# Editing a nanobody against RidA

Our target was the enamine deaminase RidA from Gemmatimonadaceae: MSDRRWTPVFLPPHVPLPAGAYSPAVRAGDFVYVSGQVPRDFRTGALVGETVEEQAQQVMRNLIEVLTAAGASLDDVVSATIYLVNEQDWTSVNNLWTTFFRASYPSRTTVGARLRGVLIEVSAIAYLPER

Our starting nanobody, numbered sequentially along its chain, was: QVQLVESGGGLVQPGGSLRLSCAASGFALSDYLLNWYRQVPGQGLEWVTSINDEGVEAYADSVKGRFTVSRDNPKSTVSLQMNSLKPEDTGVYYCMALEKRKAGRSHWGQGTQVTVSS

A model of the two together, with the target as the first chain:
């Protein structure tokens, strides 16, 4: 098969392939590396939500779907990076974040960035030993 | 077979209060993030509040301090206590359950109208 030491994660068959040269996620050993999730519907590509809070909800739904395809859940996430167009949105996103994760929370970086047509993007790393 | 049914909407004067209720059937609330959204005239659908399976709450800035979300897992209900209502709070209020551990599926109620008018 492949001589790579990692495998791609595939979403359900009805989900279009990513527009760019990346996998939704990859598994390398005990870790799952999830590509940046944006607030677009996987099946239509349409932006979901007008506010950062609404977009964050869709980003988290997409993240859950990708993790599920890898056999993981939000409970397995150990690290996340949040990219925000407007750094002032930090508090609003943080408030929502506390409803998706359990204390103790995963490690996190939140940083300002230009994003294409969206207010927020989130990438994550999950720890999911195969045993 | 998942159903969410909102109730408790109505007409109220500014400064008044309403309590919305959302009855769930066909699933266990403990697996879900529970949400209230509203459709305000002339605007899109707006997130209002969430409460997770551990009881952690989050609120939109526009309602913080005035609205309180709660859940009663044994009774399969989610409630929204709305105090100090303003005309800007007028809209159709929807409850929504988001499945956190599988596929991100969401279930929506039919909505209940809240009208704040002098």

All structures and outcomes here came from computation, and no affinity was measured.

## Trial 1: S to R at position 50, N to Y at 52, D to N at 53, A to P at 58

We began in CDR2. The binder's S50 hydrogen-bonded to target Q57, N52 bonded to the backbone of target T98 and T99, D53 formed a salt bridge with target R102, and A58 rested against target N95.

The predicted affinity declined from that of the starting design, and no reliable pose emerged. Larger side chains and a lost charge may have disrupted this polar patch, but we could not single out one edit.

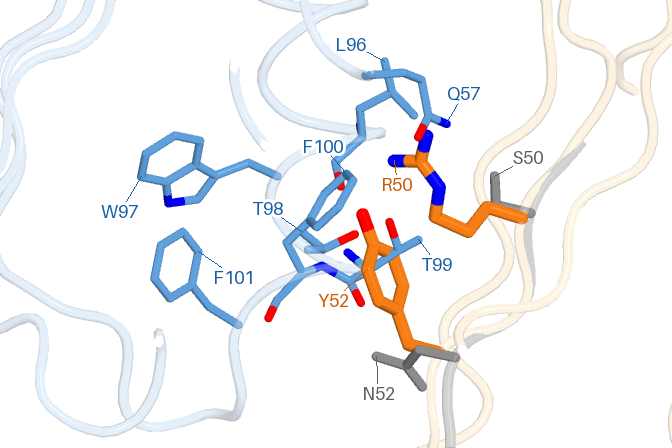
The edits at positions 50 and 52 are laid onto the earlier pose near target Q57, T98 and T99, with old side chains gray, new ones orange and target residues blue. Here and below, any dashes link polar atoms that lie close in one sampled model; a bond that most other predictions lack is treated as absent in the text.

## Trial 2: R to E at position 101

In CDR3, the binder's R101 paired with target D75, while also sitting near the like charge of target R102.

With this charge reversed, the binder was predicted to bind less strongly. Its placement was uncertain, but glutamate would presumably repel D75, suggesting that the salt bridge outweighed the nearby positive charge.

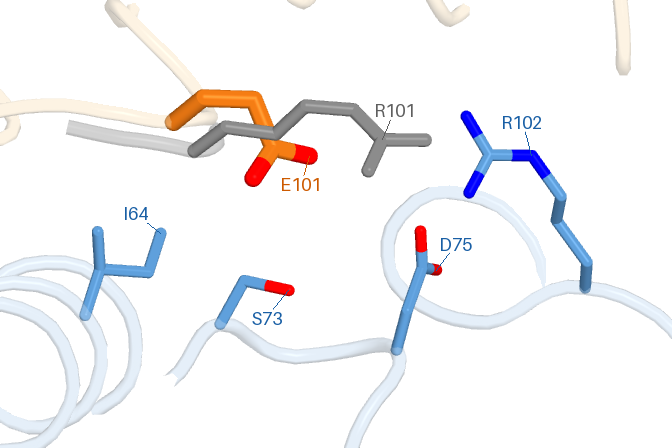
R to E at position 101 is shown with target D75 and R102.

## Trial 3: G to A at position 104

The binder's G104, having no side chain, only grazed target I64.

The alanine variant was expected to keep about the same affinity. Its methyl group reached target I64 and E65, and binder A58 gained target L96, while binder L98 lost target F100. These small changes may have cancelled out, and we kept glycine.

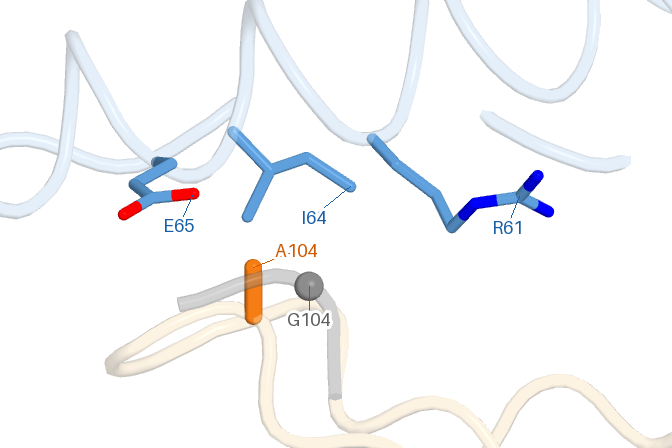
G to A at position 104 is shown beside target R61, I64 and E65.

## Trial 4: A to P at position 58, G to A at 104

Here the binder's A58 lay against target N95, and G104 was again at the edge of target I64.

The pair appeared detrimental to predicted binding and gave no trustworthy pose. Since alanine at 104 had been neutral alone, suspicion fell on proline, which removes a backbone hydrogen-bond donor and could distort the strand.

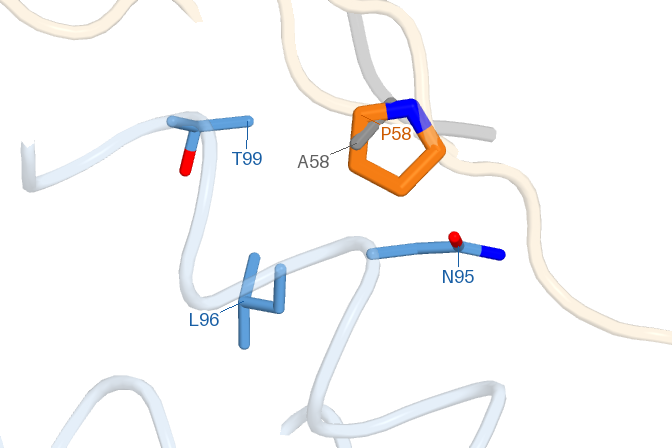
A to P at position 58 is shown with target N95, L96 and T99.

## Trial 5: E to W at position 99, A to Y at 103

The binder's E99 made marginal contact with target I64, and the backbone of its A103 hydrogen-bonded to target T68.

Computed affinity fell below that of the working design, and the complex could not be modelled with confidence. Two large rings might have crowded CDR3, although that remained a guess.

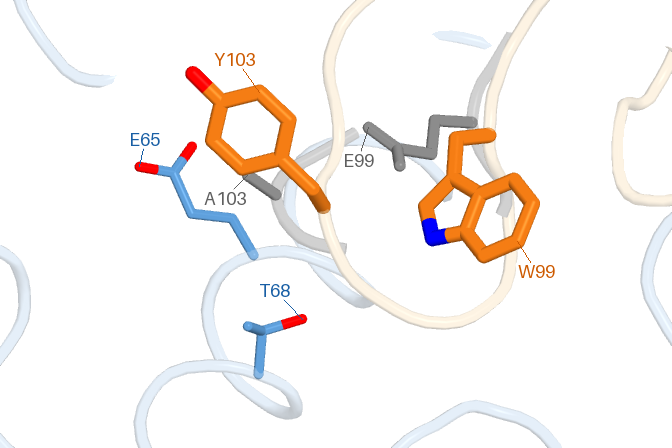
The edits at positions 99 and 103 are laid onto the earlier pose near target E65 and T68.

## Trial 6: N to G at position 35, D to S at 53, A to L at 103, G to D at 104

The binder's N35 and G104 brushed target Q57 and I64, respectively. Its D53 held the salt bridge to target R102, and its A103 the backbone bond to target T68.

So edited, the binder was expected to bind more weakly, with no dependable pose. Losing the salt bridge could have hurt, as could putting an acid near target I64 and E65.

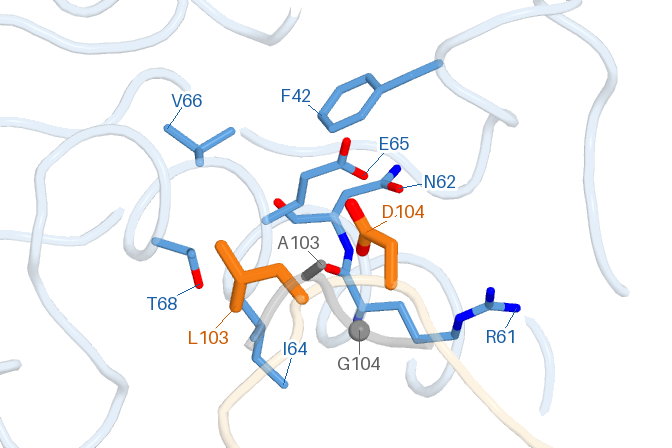
The edits at positions 103 and 104 are laid onto the earlier pose near target I64, E65 and T68.

## Trial 7: K to I at position 100

The binder's K100 made only glancing contact with target I64, L74, T99 and F100, a largely nonpolar group.

The isoleucine variant was predicted to gain a great deal of affinity and became the working design. I100 settled against target F100, while binder R101 gained a backbone hydrogen bond to target S73 and contact with target R102. This patch probably suited a hydrocarbon side chain better than a charge that is costly to bury.

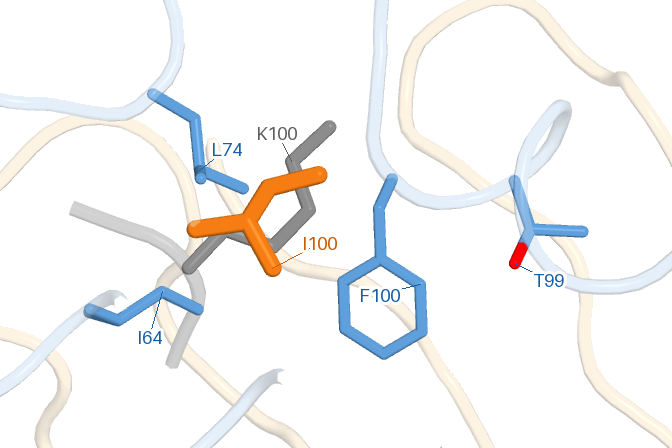
K to I at position 100 is shown among target I64, L74, T99 and F100.

## Trial 8: V to N at position 56, G to L at 104

The binder's V56 leaned on target T98, while G104 skimmed target I64 and T68.

Together, the edits appeared highly beneficial to predicted binding, and we carried both forward. N56 kept the T98 contact and hydrogen-bonded to its backbone, while L104 lay against target R61 and I64. Binder E54 gained a bond to the backbone of target A103, although the bonds from binder S50 to target Q57 and binder R101 to target S73 disappeared. Both the amide and the added nonpolar surface could have helped.

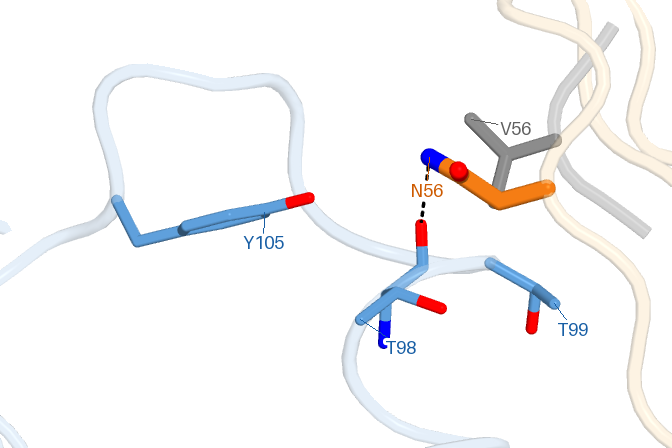
V to N at position 56 is shown with target T98, T99 and Y105.

## Trial 9: Y to T at position 59, L to F at 104

The binder's Y59 scarcely reached target E53, and L104 sat against target R61 and I64.

Predicted affinity dropped far below that of the working design. T59 made no lasting contact, and F104 kept leucine's partners. However, binder E54 lost its bond to target A103 and binder I100 lost target L74, hinting that the pose had shifted.

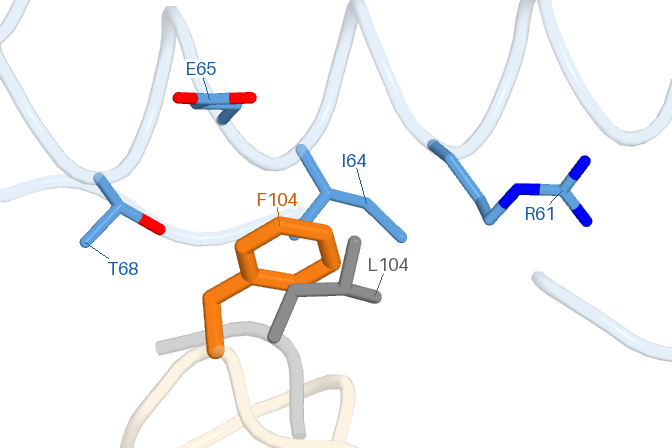
L to F at position 104 is shown with target R61, I64, E65 and T68.

## Trial 10: L to I at position 104

This time we changed only the branching of binder L104, the residue against target R61 and I64.

With isoleucine, the binder was predicted to bind less strongly. It touched the same residues, so the contacts did not explain the loss. Branching nearer the backbone may have fitted less well.

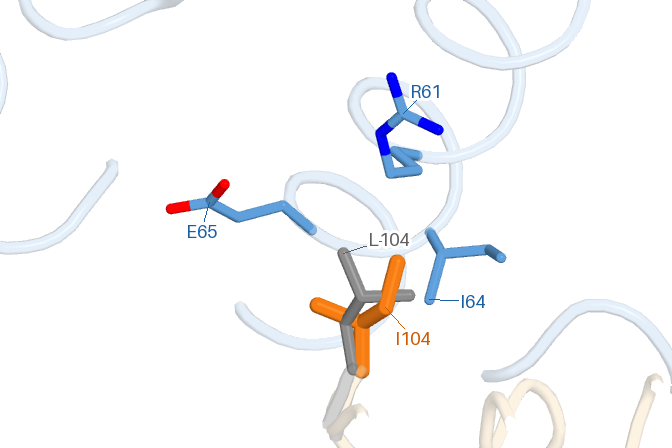
L to I at position 104 is shown beside target R61, I64 and E65.

## Trial 11: A to P at position 28

The binder's A28, in CDR1, had no persistent contact with the target.

The proline variant was expected to retain roughly the working design's affinity. P28 also stayed clear of the target, which probably explained the indifference, and we kept alanine.

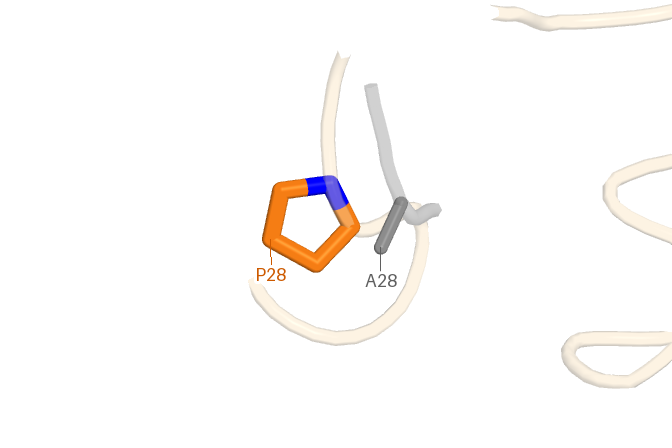
A to P at position 28 is shown with no target residue close enough to draw.

## Trial 12: S to I at position 50, Y to K at 59, I to D at 100, R to D at 101

The binder's S50 and Y59 lightly touched target T99 and E53, respectively. I100 nestled among target I64, L74 and F100, while R101 paired with target D75, bonded to the backbone of target F100 and lay against target R102.

This set appeared severely detrimental to predicted binding and left the pose unresolved. An acid in the nonpolar patch and another facing D75 were plausible causes, though neither was isolated.

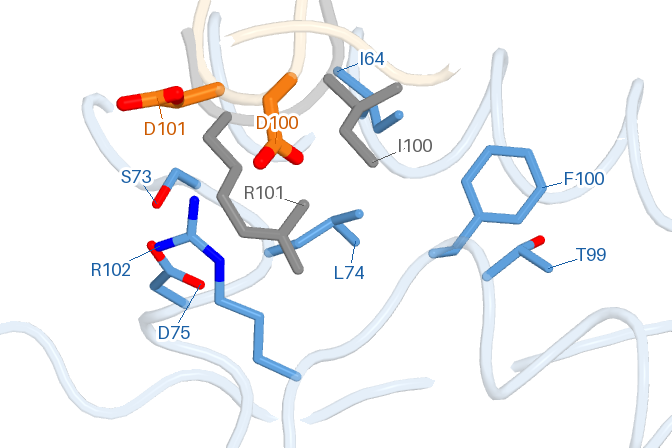
The edits at positions 100 and 101 are laid onto the earlier pose near target L74, D75 and F100.

## Trial 13: L to F at position 104

We now replaced binder L104, the neighbour of target R61 and I64, while leaving Y59 in place.

The computed affinity showed a large decline. F104 additionally reached target E65, but binder I100 lost target L74, and binder E54 and R101 lost their bonds to the backbone of target A103 and F100, respectively. The ring perhaps wedged the partners apart, and it could by itself account for trial 9.

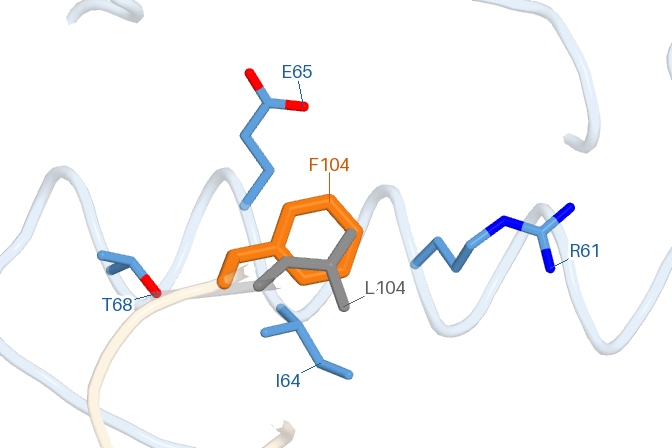
The lone edit of L to F at position 104 is shown with target R61, I64, E65 and T68.

## Trial 14: R to Y at position 101, L to A at 104

The binder's R101 held its salt bridge to target D75 and its bond to target F100, while L104 covered target R61 and I64.

With these edits, binding was predicted to be much weaker. Y101 touched target D75 and R102 and made a backbone bond to target S73, but could not form a salt bridge. A104 kept I64 and made a backbone bond to target T68, but lost R61. At target Q57, binder S50 gained a hydrogen bond and binder Y37 lost one. The new bonds apparently could not make up for the missing charge and bulk.

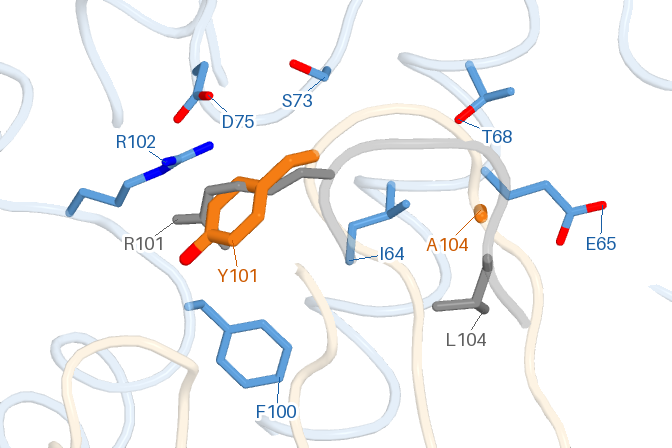
The edits at positions 101 and 104 are shown with target I64, T68, D75 and R102.

## Trial 15: Y to N at position 59

The binder's Y59 lay at the fringe of the interface, just reaching target E53.

The asparagine variant was predicted to hold about the same affinity. N59 was equally peripheral, and binder W47 gained contact with target E54. The ring seemed to contribute little, and we left the working design unchanged.

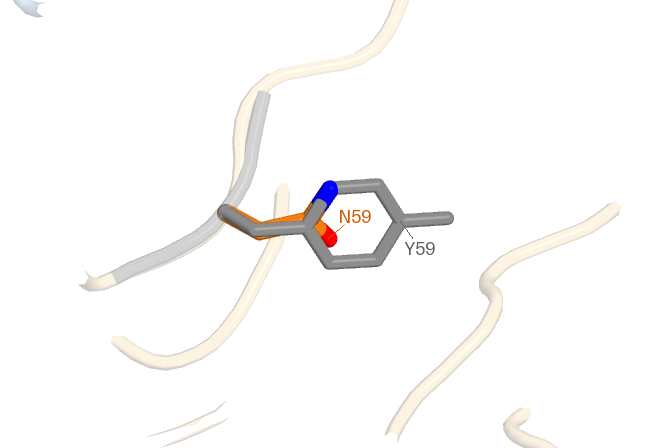
Y to N at position 59 is shown without any target residue near enough to draw.

## Trial 16: D to E at position 53, E to Y at 99, A to Q at 103, S to E at 106

The binder's D53 paired with target R102, and its A103 grazed target T68. Its E99 and S106 had no stable partners.

The combination appeared beneficial to predicted binding, and all four edits entered the working design. Binder E53 preserved the salt bridge, Q103 rested on T68, and E106 formed a salt bridge with target R61, while Y99 remained unengaged. Binder W47 gained target E54, and binder I100 lost target L74. The added charge pair was an appealing explanation, but was never tested alone.

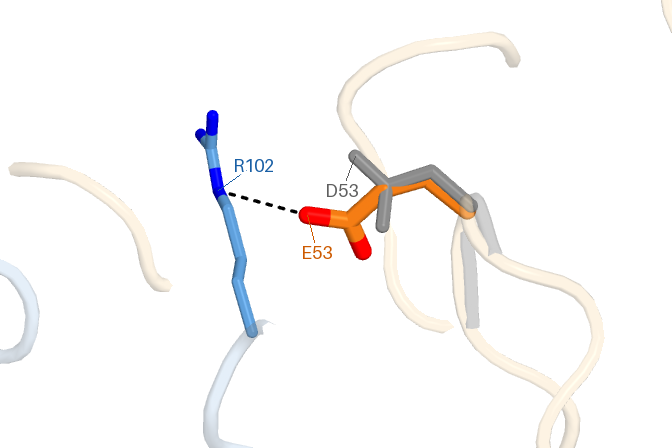
D to E at position 53 is shown with target R102.

## Trial 17: S to Y at position 50, N to R at 56, E to P at 57, I to T at 100

The binder's S50 brushed target T99, and E57 brushed target N95 and T99. N56 bonded to the backbone of target T98, and I100 sat against target I64 and F100.

Predicted affinity fell steeply, and no credible pose was found. Crowding or proline strain in CDR2, or a more polar residue at 100, could each have contributed.

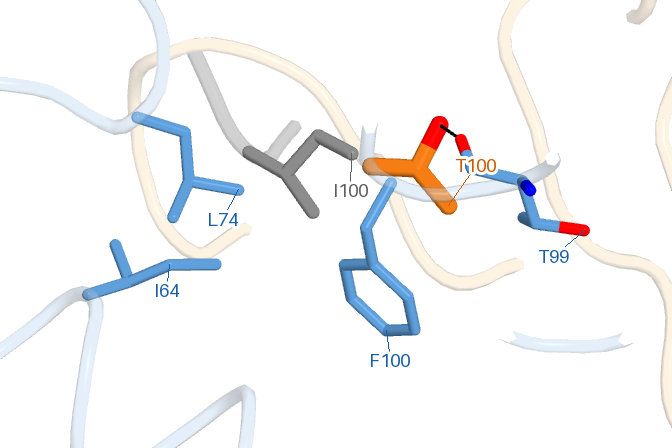
I to T at position 100 is shown among target I64, L74, T99 and F100.

## The resulting design and the target's preferences

The best design overall combined the edits of trials 7, 8 and 16, and was predicted to bind far better than the start, with a confidently modelled interface: QVQLVESGGGLVQPGGSLRLSCAASGFALSDYLLNWYRQVPGQGLEWVTSINEEGNEAYADSVKGRFTVSRDNPKSTVSLQMNSLKPEDTGVYYCMALYIRKQLREHWGQGTQVTVSS

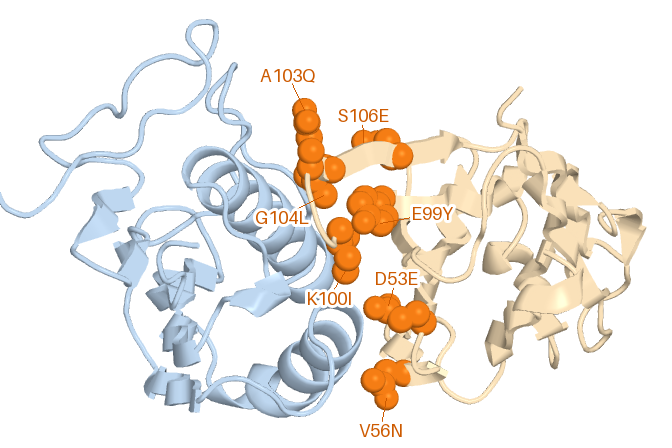
The final complex shows the target in pale blue, the binder in pale orange and the changed side chains as orange spheres.

So what did this target want? The predictions favored aliphatic side chains against its helices: isoleucine at binder position 100 for target I64 and F100, and leucine at 104 for target R61 and I64. Binder L33, W47 and A58 supplied further nonpolar contact around target L96, T99 and F100.

Around that core, the favored designs matched charges, with arginine at binder position 101 for target D75, an acid at 53 for target R102 and, more tentatively, glutamate at 106 for target R61. The amides of binder N52 and N56 bonded to the target backbone around T98, and binder Y37 bonded to target Q57.

The predictions argued against lysine at binder position 100, an acid at 101, phenylalanine or isoleucine at 104, and probably proline at 58. Bulky residues at 50 fared poorly too, though only alongside other edits.